Scientist: How does a small binder grip a surface that mixes exposed aromatic and aliphatic side chains with histidines, arginines and open backbone? That is the problem posed by this DinB-like domain-containing protein from Acidobacteriota.

The target sequence is MTPEIEGYLDQLLSITQDLPGVVADLTDEQFNWQRSPGSWSIAQCLDHLNLTAARFLPAMDAAIAEARRKEMLSPGPFSYPLLERWFVRSQEPPPKIRARALKRFVPRASLSIGEVVPQFIDWQERIGDRLRRADGVDLQRAKHRSPVMALFTWRLGTIFALTLAHERRHLWQARQVRIDPRFPR

The starting minibinder is MTEEEYFEELARVMLEAFERLARRRGVELPPDADAMIRDLLAFSLADGLELSPEDLSAAVDSE

Predicted structure:
């Protein structure tokens, strides 16, 4: 297994192992509790990650399939452009730019912990499967048009790194809700 | 300011900041850097975050 893929799988495992600290022993009321009307609940953080995974997984599949068909194979090491590296770092917690959620991006309300958490675990397993299937692929050359606006083509290695950084960010955000002094017991 | 004007201001400020960063590092931005920036901004805004042009510029300039 290439070092970069092994590193991503280790990060994915570490993220999954951190999940109980965020969601263990919560009621649906606690899961959906918001610190203020404009902030996200633990539920909304996880549901956002589930929705993001659903958008990005097809891009991973397409990039892997095309790369293998075209024999774009390399053990690495890989190098990524400055802008892509900066963007991945910018997703890491804690956020360096203070921001407020915009009302027009209101997540879904009244989410079930018994549905959202198992869905997140299922997405972690699916991402892990894609990482393993990408072993030996040239992660720098393999790419797919952005699943966001399709204005730019993202490298497969950037897609993987972004996915993991974004998961760390929103699990960190969810953790801030859980440790808030006002969090209902 | 309209949401379109806001997005365009963020894109302009971020591109200019990355042009400064690239000069500091002795590298060139790719010819599609503007498209990359707009895509990345759309991702960030879909996270429900309001970005200040000044804070965004400063974050890139600190690199």
């Amino acid at each position: 297994m290439t070092p970069e893929i092994e590193g991503y799988l280790d990060q994915l495992l570490s993220i999954t192992q951190d999940l109980p600290g965020v969601v263990a022993d919560l009621t649906d009321e606690q899961f959906n509790w918001q610190r203020s009307p404009g902030s996200w609940s633990i539920a909304q953080c996880l549901d956002h990650l589930n929705l993001t995974a659903a958008r990005f997984l097809p891009a991973m599949d397409a990039a892997i399939a095309e790369a293998r068909r075209k024999e774009m194979l390399s053990p690495g090491p890989f190098s990524y452009p400055l802008l892509e590296r900066w963007f991945v770092r910018s997703q890491e917690p804690p956020p360096k730019i203070r921001a407020r959620a915009l009302k027009r991006f209101v997540p879904r309300a009244s989410l079930s912990i018994g549905e959202v958490v198992p869905q997140f675990i299922d997405w972690q397993e699916r991402i892990g499967d894609r990482l393993r299937r990408a072993d030996g692929v040239d992660l720098q050359r393999a790419k797919h048009r952005s699943p966001v606006m399709a204005l730019f083509t993202w490298r497969l290695g950037t897609i993987f790194a972004l996915t993991l950084a974004h998961e760390r960010r929103h699990l960190w955000q969810a953790r801030q809700v859980r440790i808030d002094p006002r969090f209902p017991r | 300011m309209t949401e379109e004007e806001y997005f365009e201001e963020l894109a302009r400020v971020m591109l200019e900041a990355f042009e400064r960063l690239a000069r500091r590092r002795g590298v060139e931005l790719p010819p599609d850097a503007d498209a990359m920036i707009r895509d990345l901004l759309a991702f960030s805004l879909a996270d429900g975050l309001e970005l200040s042009p000044e804070d965004l510029s400063a974050a890139v300039d600190s690199e």

Colleague: It has to cover greasy patches while giving buried polar groups a partner. Every structure and binding change here is a computed prediction, not an observation.

Scientist: Take the binder mutant F43→L/V60→F. In helix 2, F43 nestles among target F56, F87, Q91, V148, L162 and H166, while V60 in helix 3 touches target W86.

Colleague: Predicted affinity falls sharply. F60 still meets W86, but L43 only grazes V148. Leucine probably cannot fill the ring's pocket, though neither edit is tested alone.

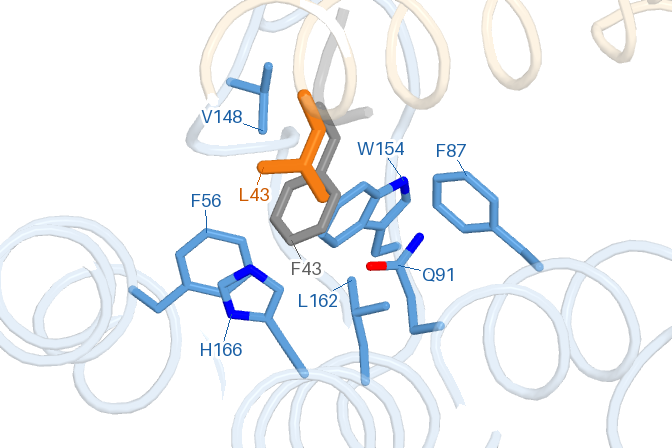
F43→L beside target F56, F87 and H166, with the old side chain gray, the new one orange and target residues blue. Each close-up shows one of several predicted models, with close polar atoms joined by dashes; the discussion ignores those that don't recur across predictions.

Scientist: And R25→E/V60→F? R25, in helix 1, sits near the like-charged target R85, and V60 rests on W86.

Colleague: It ranks lower than the start. E25 touches target L82, and F60 spans L83 and W86, while binder F18 loses W86. The added ring may disturb the packing, outweighing any relief of repulsion.

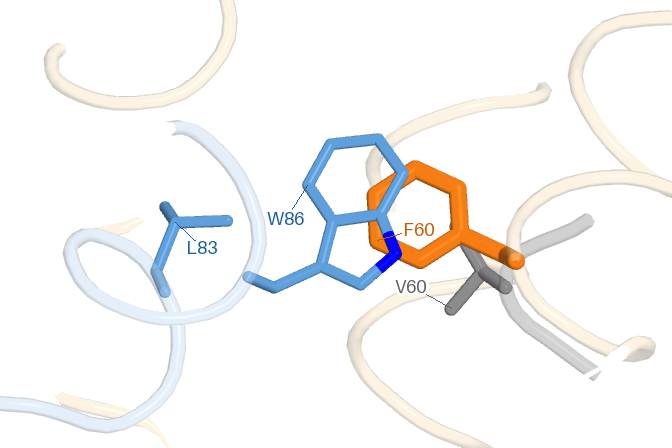
V60→F with target L83 and W86.

Scientist: What about M36→K/L40→I in helix 2? M36 contacts target L83, E84 and F152, and L40 contacts L83, F87 and W154.

Colleague: Predicted binding is stronger, making this the best design so far. I40 keeps the same partners. K36 lies along L83 and W154, forms a salt bridge with E84 and hydrogen-bonds to the T153 backbone. Lysine's greasy stem and charged tip plausibly suit this mixed surface, although I40 may contribute.

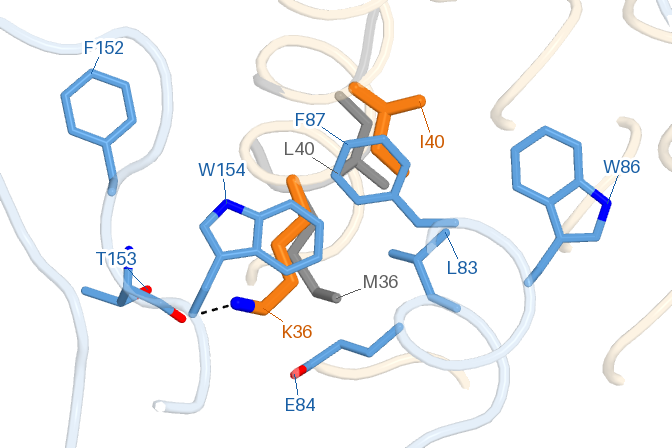
M36→K/L40→I with target L83, E84, F87, T153 and W154.

Scientist: On that background, E50→L/L51→P, in the binder's strand? E50 forms a salt bridge with target R100 and touches L102, while L51 brushes I97.

Colleague: This ranks higher and becomes the best design so far, so both edits carry forward. L50 rests against R100 and L102 and makes a backbone hydrogen bond with R100, while binder G48 makes one with L102. P51 has only glancing contacts. Better backbone pairing, perhaps steadied by proline, may outweigh the lost salt bridge.

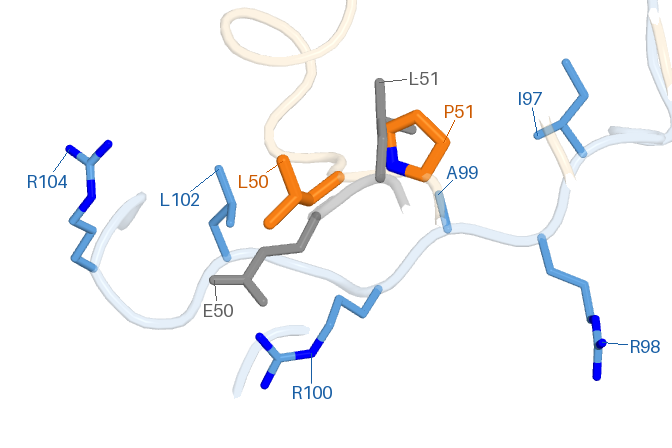
E50→L/L51→P with target I97, R100 and L102.

Scientist: Next is L21→I/A42→D. L21 in helix 1 touches target L82, and A42 in helix 2 touches M149.

Colleague: Predicted affinity is much lower. I21 keeps L82, but D42 finds no stable partner. A carboxylate likely fits poorly beside methionine, and branched isoleucine may also strain its helix.

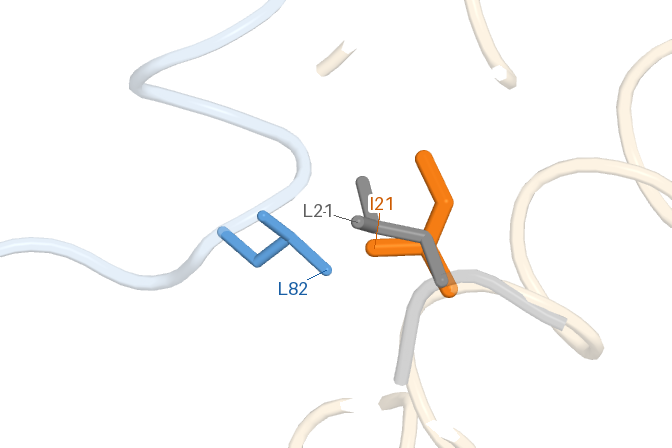
L21→I with target L82.

Scientist: How does D39→E/L50→D fare? D39 in helix 2 leans on and hydrogen-bonds to target W154, and L50 lies against R100 and L102.

Colleague: The ranking is essentially unchanged, so the best design so far stays. E39 keeps the W154 hydrogen bond and adds one to the L151 backbone. D50 retains both neighbors, but the strand's backbone bonds go. Gains and losses may cancel.

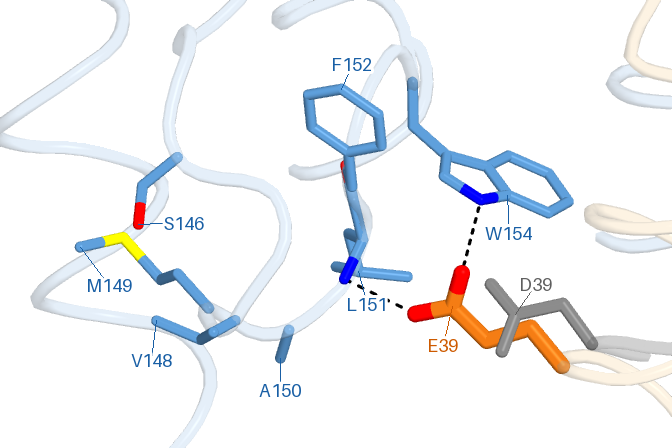
D39→E with target L151 and W154.

Scientist: Consider D39→P/L56→A. Besides D39 on target W154, this involves L56 in helix 3, which touches W86.

Colleague: Predicted binding is far weaker. P39 contacts M149 and F152 instead, and A56 leaves W86, just skimming I97. Both tryptophans lose a partner, and proline probably distorts helix 2.

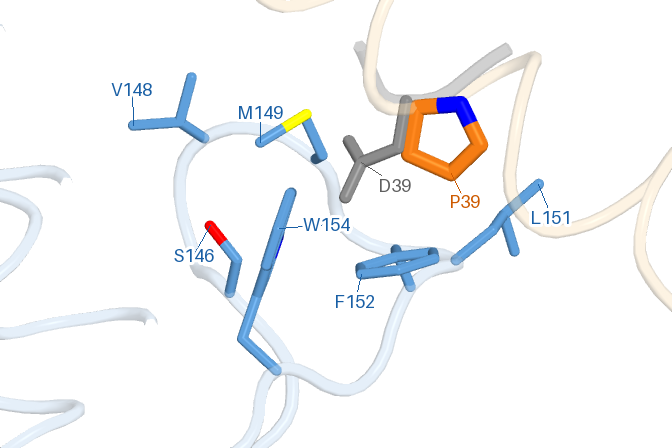
D39→P with target M149, F152 and W154.

Scientist: What happens with F18→D/I37→E? F18 in helix 1 covers target L83 and W86, and I37 in helix 2 also meets L83.

Colleague: It ranks far lower. No reliable pose emerges, so the new contacts are unknown. Placing two charges against a hydrophobic patch would presumably cost too much in lost hydration.

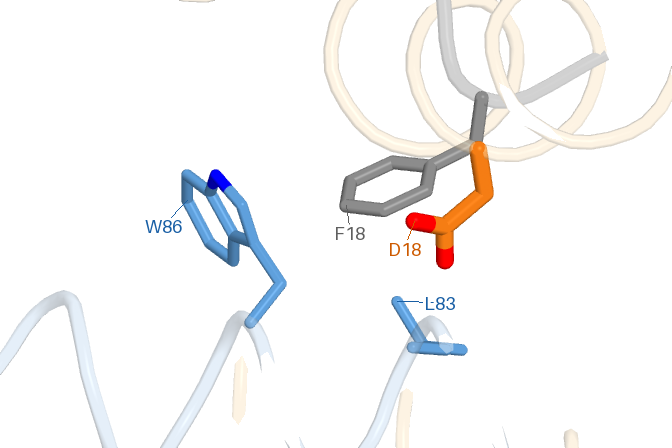
F18→D with target L83 and W86, the mutant overlaid on the earlier pose.

Scientist: Then D39→N/G48→P? D39 bonds to target W154, and G48, in the loop before the strand, to the L102 backbone.

Colleague: Predicted affinity falls steeply. N39 touches M149 and P48 touches W40, while binder D47 loses its hydrogen bonds to target H48 and H166. Proline lacks a backbone NH and restricts the turn, which may displace D47.

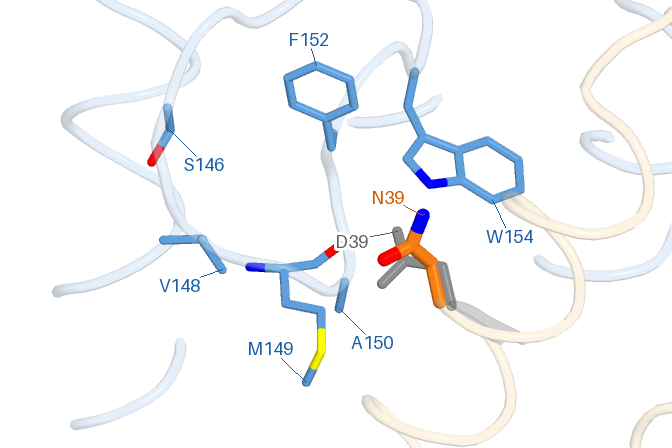
D39→N with target M149 and W154.

Scientist: And I37→Y/L49→F? I37 contacts target L83, and L49, in the strand, contacts A99.

Colleague: Predicted binding is much weaker. Both rings keep the old partners, so the contacts don't explain it. Crowding is one possibility.

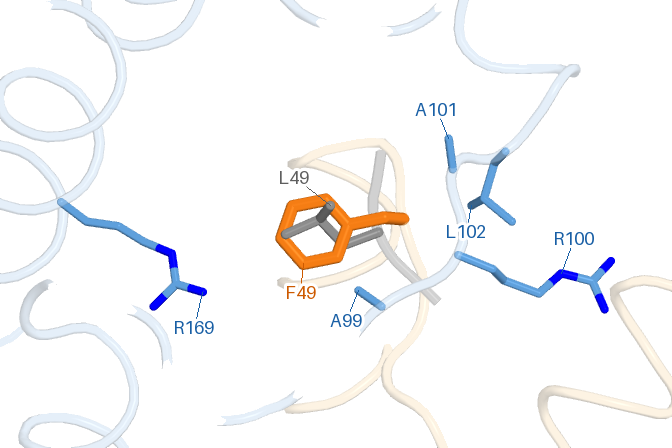
L49→F with target A99, R100 and L102.

Scientist: What of D39→W/D55→Q? D39 meets target W154, and D55 in helix 3 forms a salt bridge with R98.

Colleague: This mutant ranks lower. W39 spreads across F56, F87, V148, M149, F152 and W154, and Q55 hydrogen-bonds to the R98 backbone. The broader packing apparently fails to repay the lost salt bridge and W154 hydrogen bond.

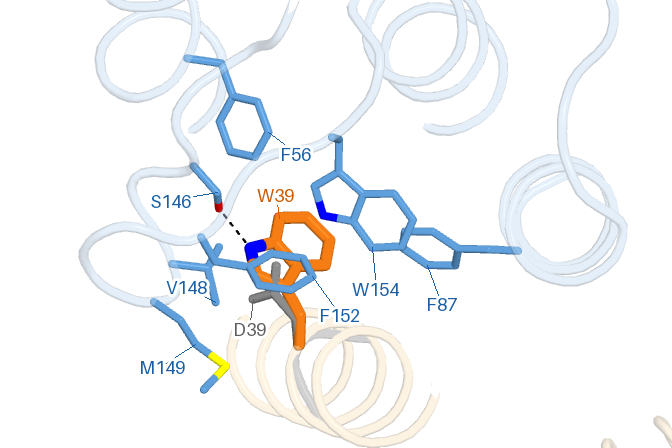
D39→W with target F56, F87, M149 and W154.

Scientist: Now F18→I/A46→T. F18 covers target L83 and W86, while A46 in helix 2 lightly touches H48 and F105.

Colleague: Predicted affinity is far lower. I18 keeps both partners, T46 makes only faint contacts, and binder D39 loses its W154 hydrogen bond. Two beta-branched residues might shift the helices, but the cause is unclear.

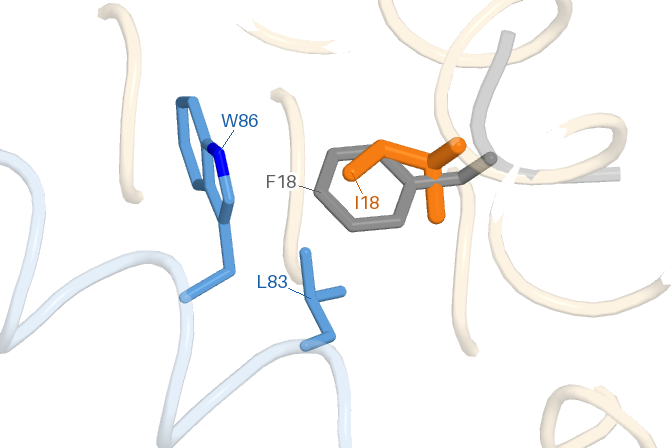
F18→I with target L83 and W86.

Scientist: How about F18→Y/L21→N, where F18 lies on target L83 and W86, and L21 on L82?

Colleague: It ranks much lower. Y18 contacts all three, but N21 hardly reaches L82, and D39 again loses its hydrogen bond. Added polarity probably suits this greasy patch poorly.

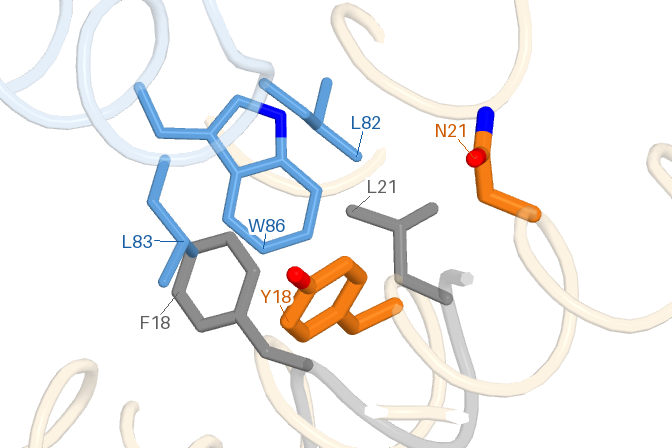
F18→Y/L21→N with target L82, L83 and W86.

Scientist: And M14→L/D39→W? M14 in helix 1 rests on target W86, and D39 on W154.

Colleague: Predicted affinity is about level, and the edits are not kept. L14 scarcely meets W86, while W39 packs widely and hydrogen-bonds to the P147 backbone. So tryptophan can be accommodated, hinting that D55→Q contributed to the earlier drop.

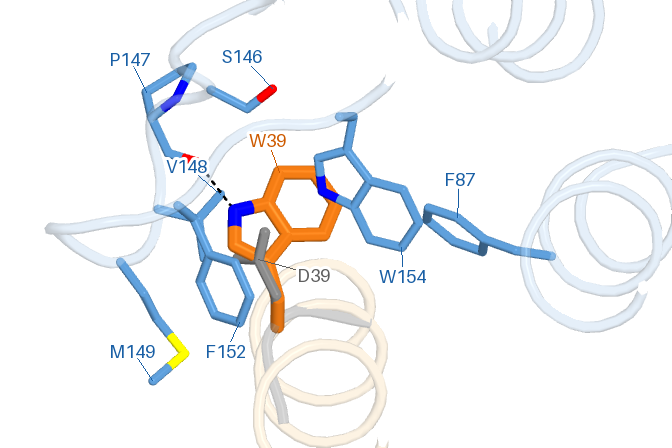
D39→W with target F87, P147, M149 and W154.

Scientist: What does P51→H/A59→I do? P51 skims target I97, R98 and A99, and A59 in helix 3 touches I97.

Colleague: Predicted binding is weaker. H51 hydrogen-bonds to the I97 backbone and I59 reaches K96. However, the G48 backbone bond, L49's contact with A99 and the D55 salt bridge all disappear, suggesting that the added bulk shifts the strand.

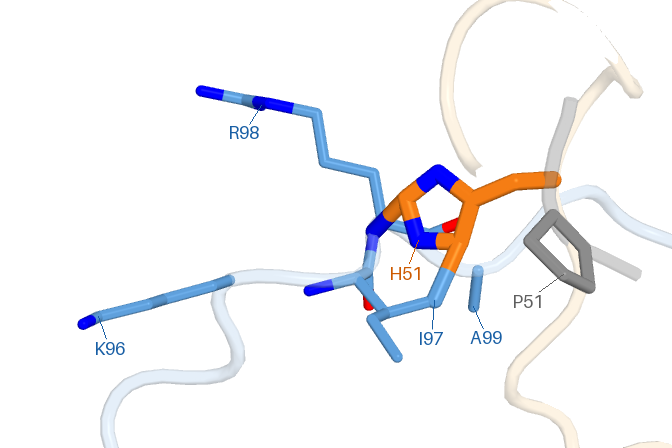
P51→H with target I97, R98 and A99.

Scientist: Take G48→W/P51→K. G48 pairs with the target L102 backbone, and P51 lies loosely along I97 to A99.

Colleague: It ranks far lower, with no trustworthy pose to inspect. The turn may need glycine's flexibility, and lysine would bring positive charge near target arginines.

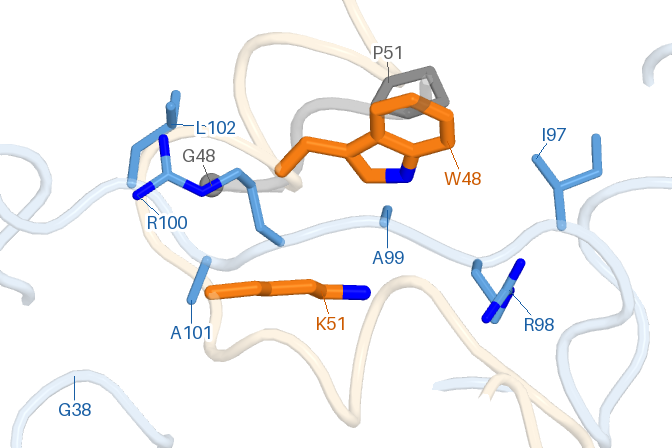
G48→W/P51→K with target R98, R100 and L102, the mutant overlaid on the earlier pose.

Scientist: And D47→P/L50→N? D47, ending helix 2, hydrogen-bonds to target H48, H166 and H170, while L50 contacts R100 and L102.

Colleague: Predicted affinity falls a long way. P47 touches W40 instead of the histidines. N50 keeps the R100 backbone bond, but G48 loses its bond to L102. Abandoning the histidine cluster is the likeliest cause, though it isn't isolated.

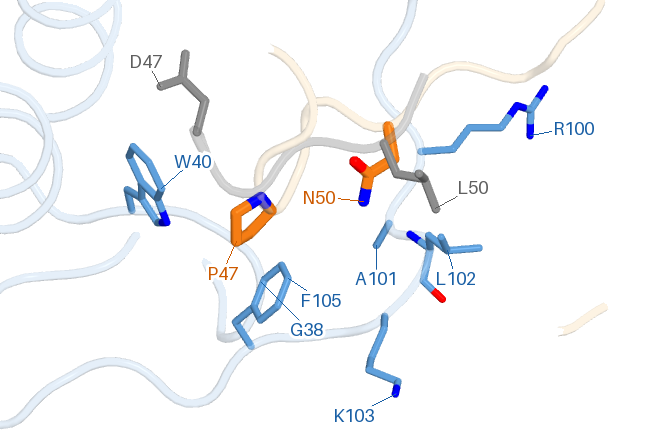
D47→P/L50→N with target W40, R100 and L102, the earlier binder overlaid on the new pose.

Scientist: Which design is best overall?

Colleague: The one carrying M36→K/L40→I/E50→L/L51→P. It ranks far higher than the start, and its interface is predicted with confidence, although the salt bridge between K36 and target E84 is absent from this final model.

Its sequence is MTEEEYFEELARVMLEAFERLARRRGVELPPDADAKIRDILAFSLADGLLPSPEDLSAAVDSE

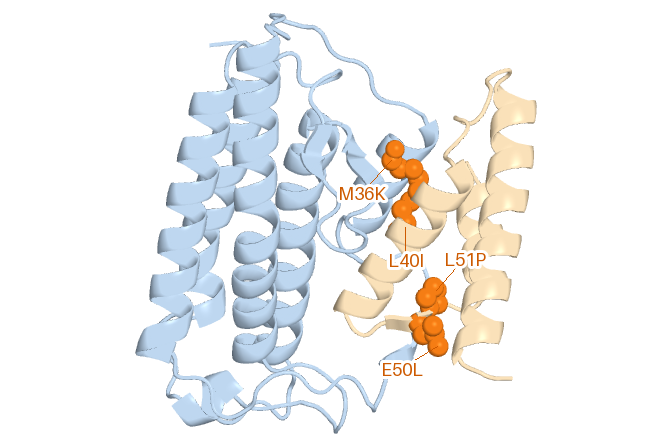
The final complex, with the target pale blue, the binder pale orange and side chains that differ from the start as orange spheres.

Scientist: What does this target want from a binder?

Colleague: Since the edits come in pairs, single-position preferences are inferences. The predictions favor an aromatic ring at binder position 43 in the pocket by target F56 and F87, and a carboxylate at 47 facing the histidines. They favor F18, L21, I37 and I40 over the hydrophobic patch of target L82, L83, W86 and F87, with K36 reaching the T153 backbone. Binder G48, L49, L50 and P51 support pairing with the target strand, and D55 complements target R98.

Binder position 39 appears to accept acids or tryptophan, and 50 can take an acid. The predictions disfavor charges or amides on the greasy patch, prolines at 39, 47 or 48, and extra bulk that adds contacts while displacing existing ones.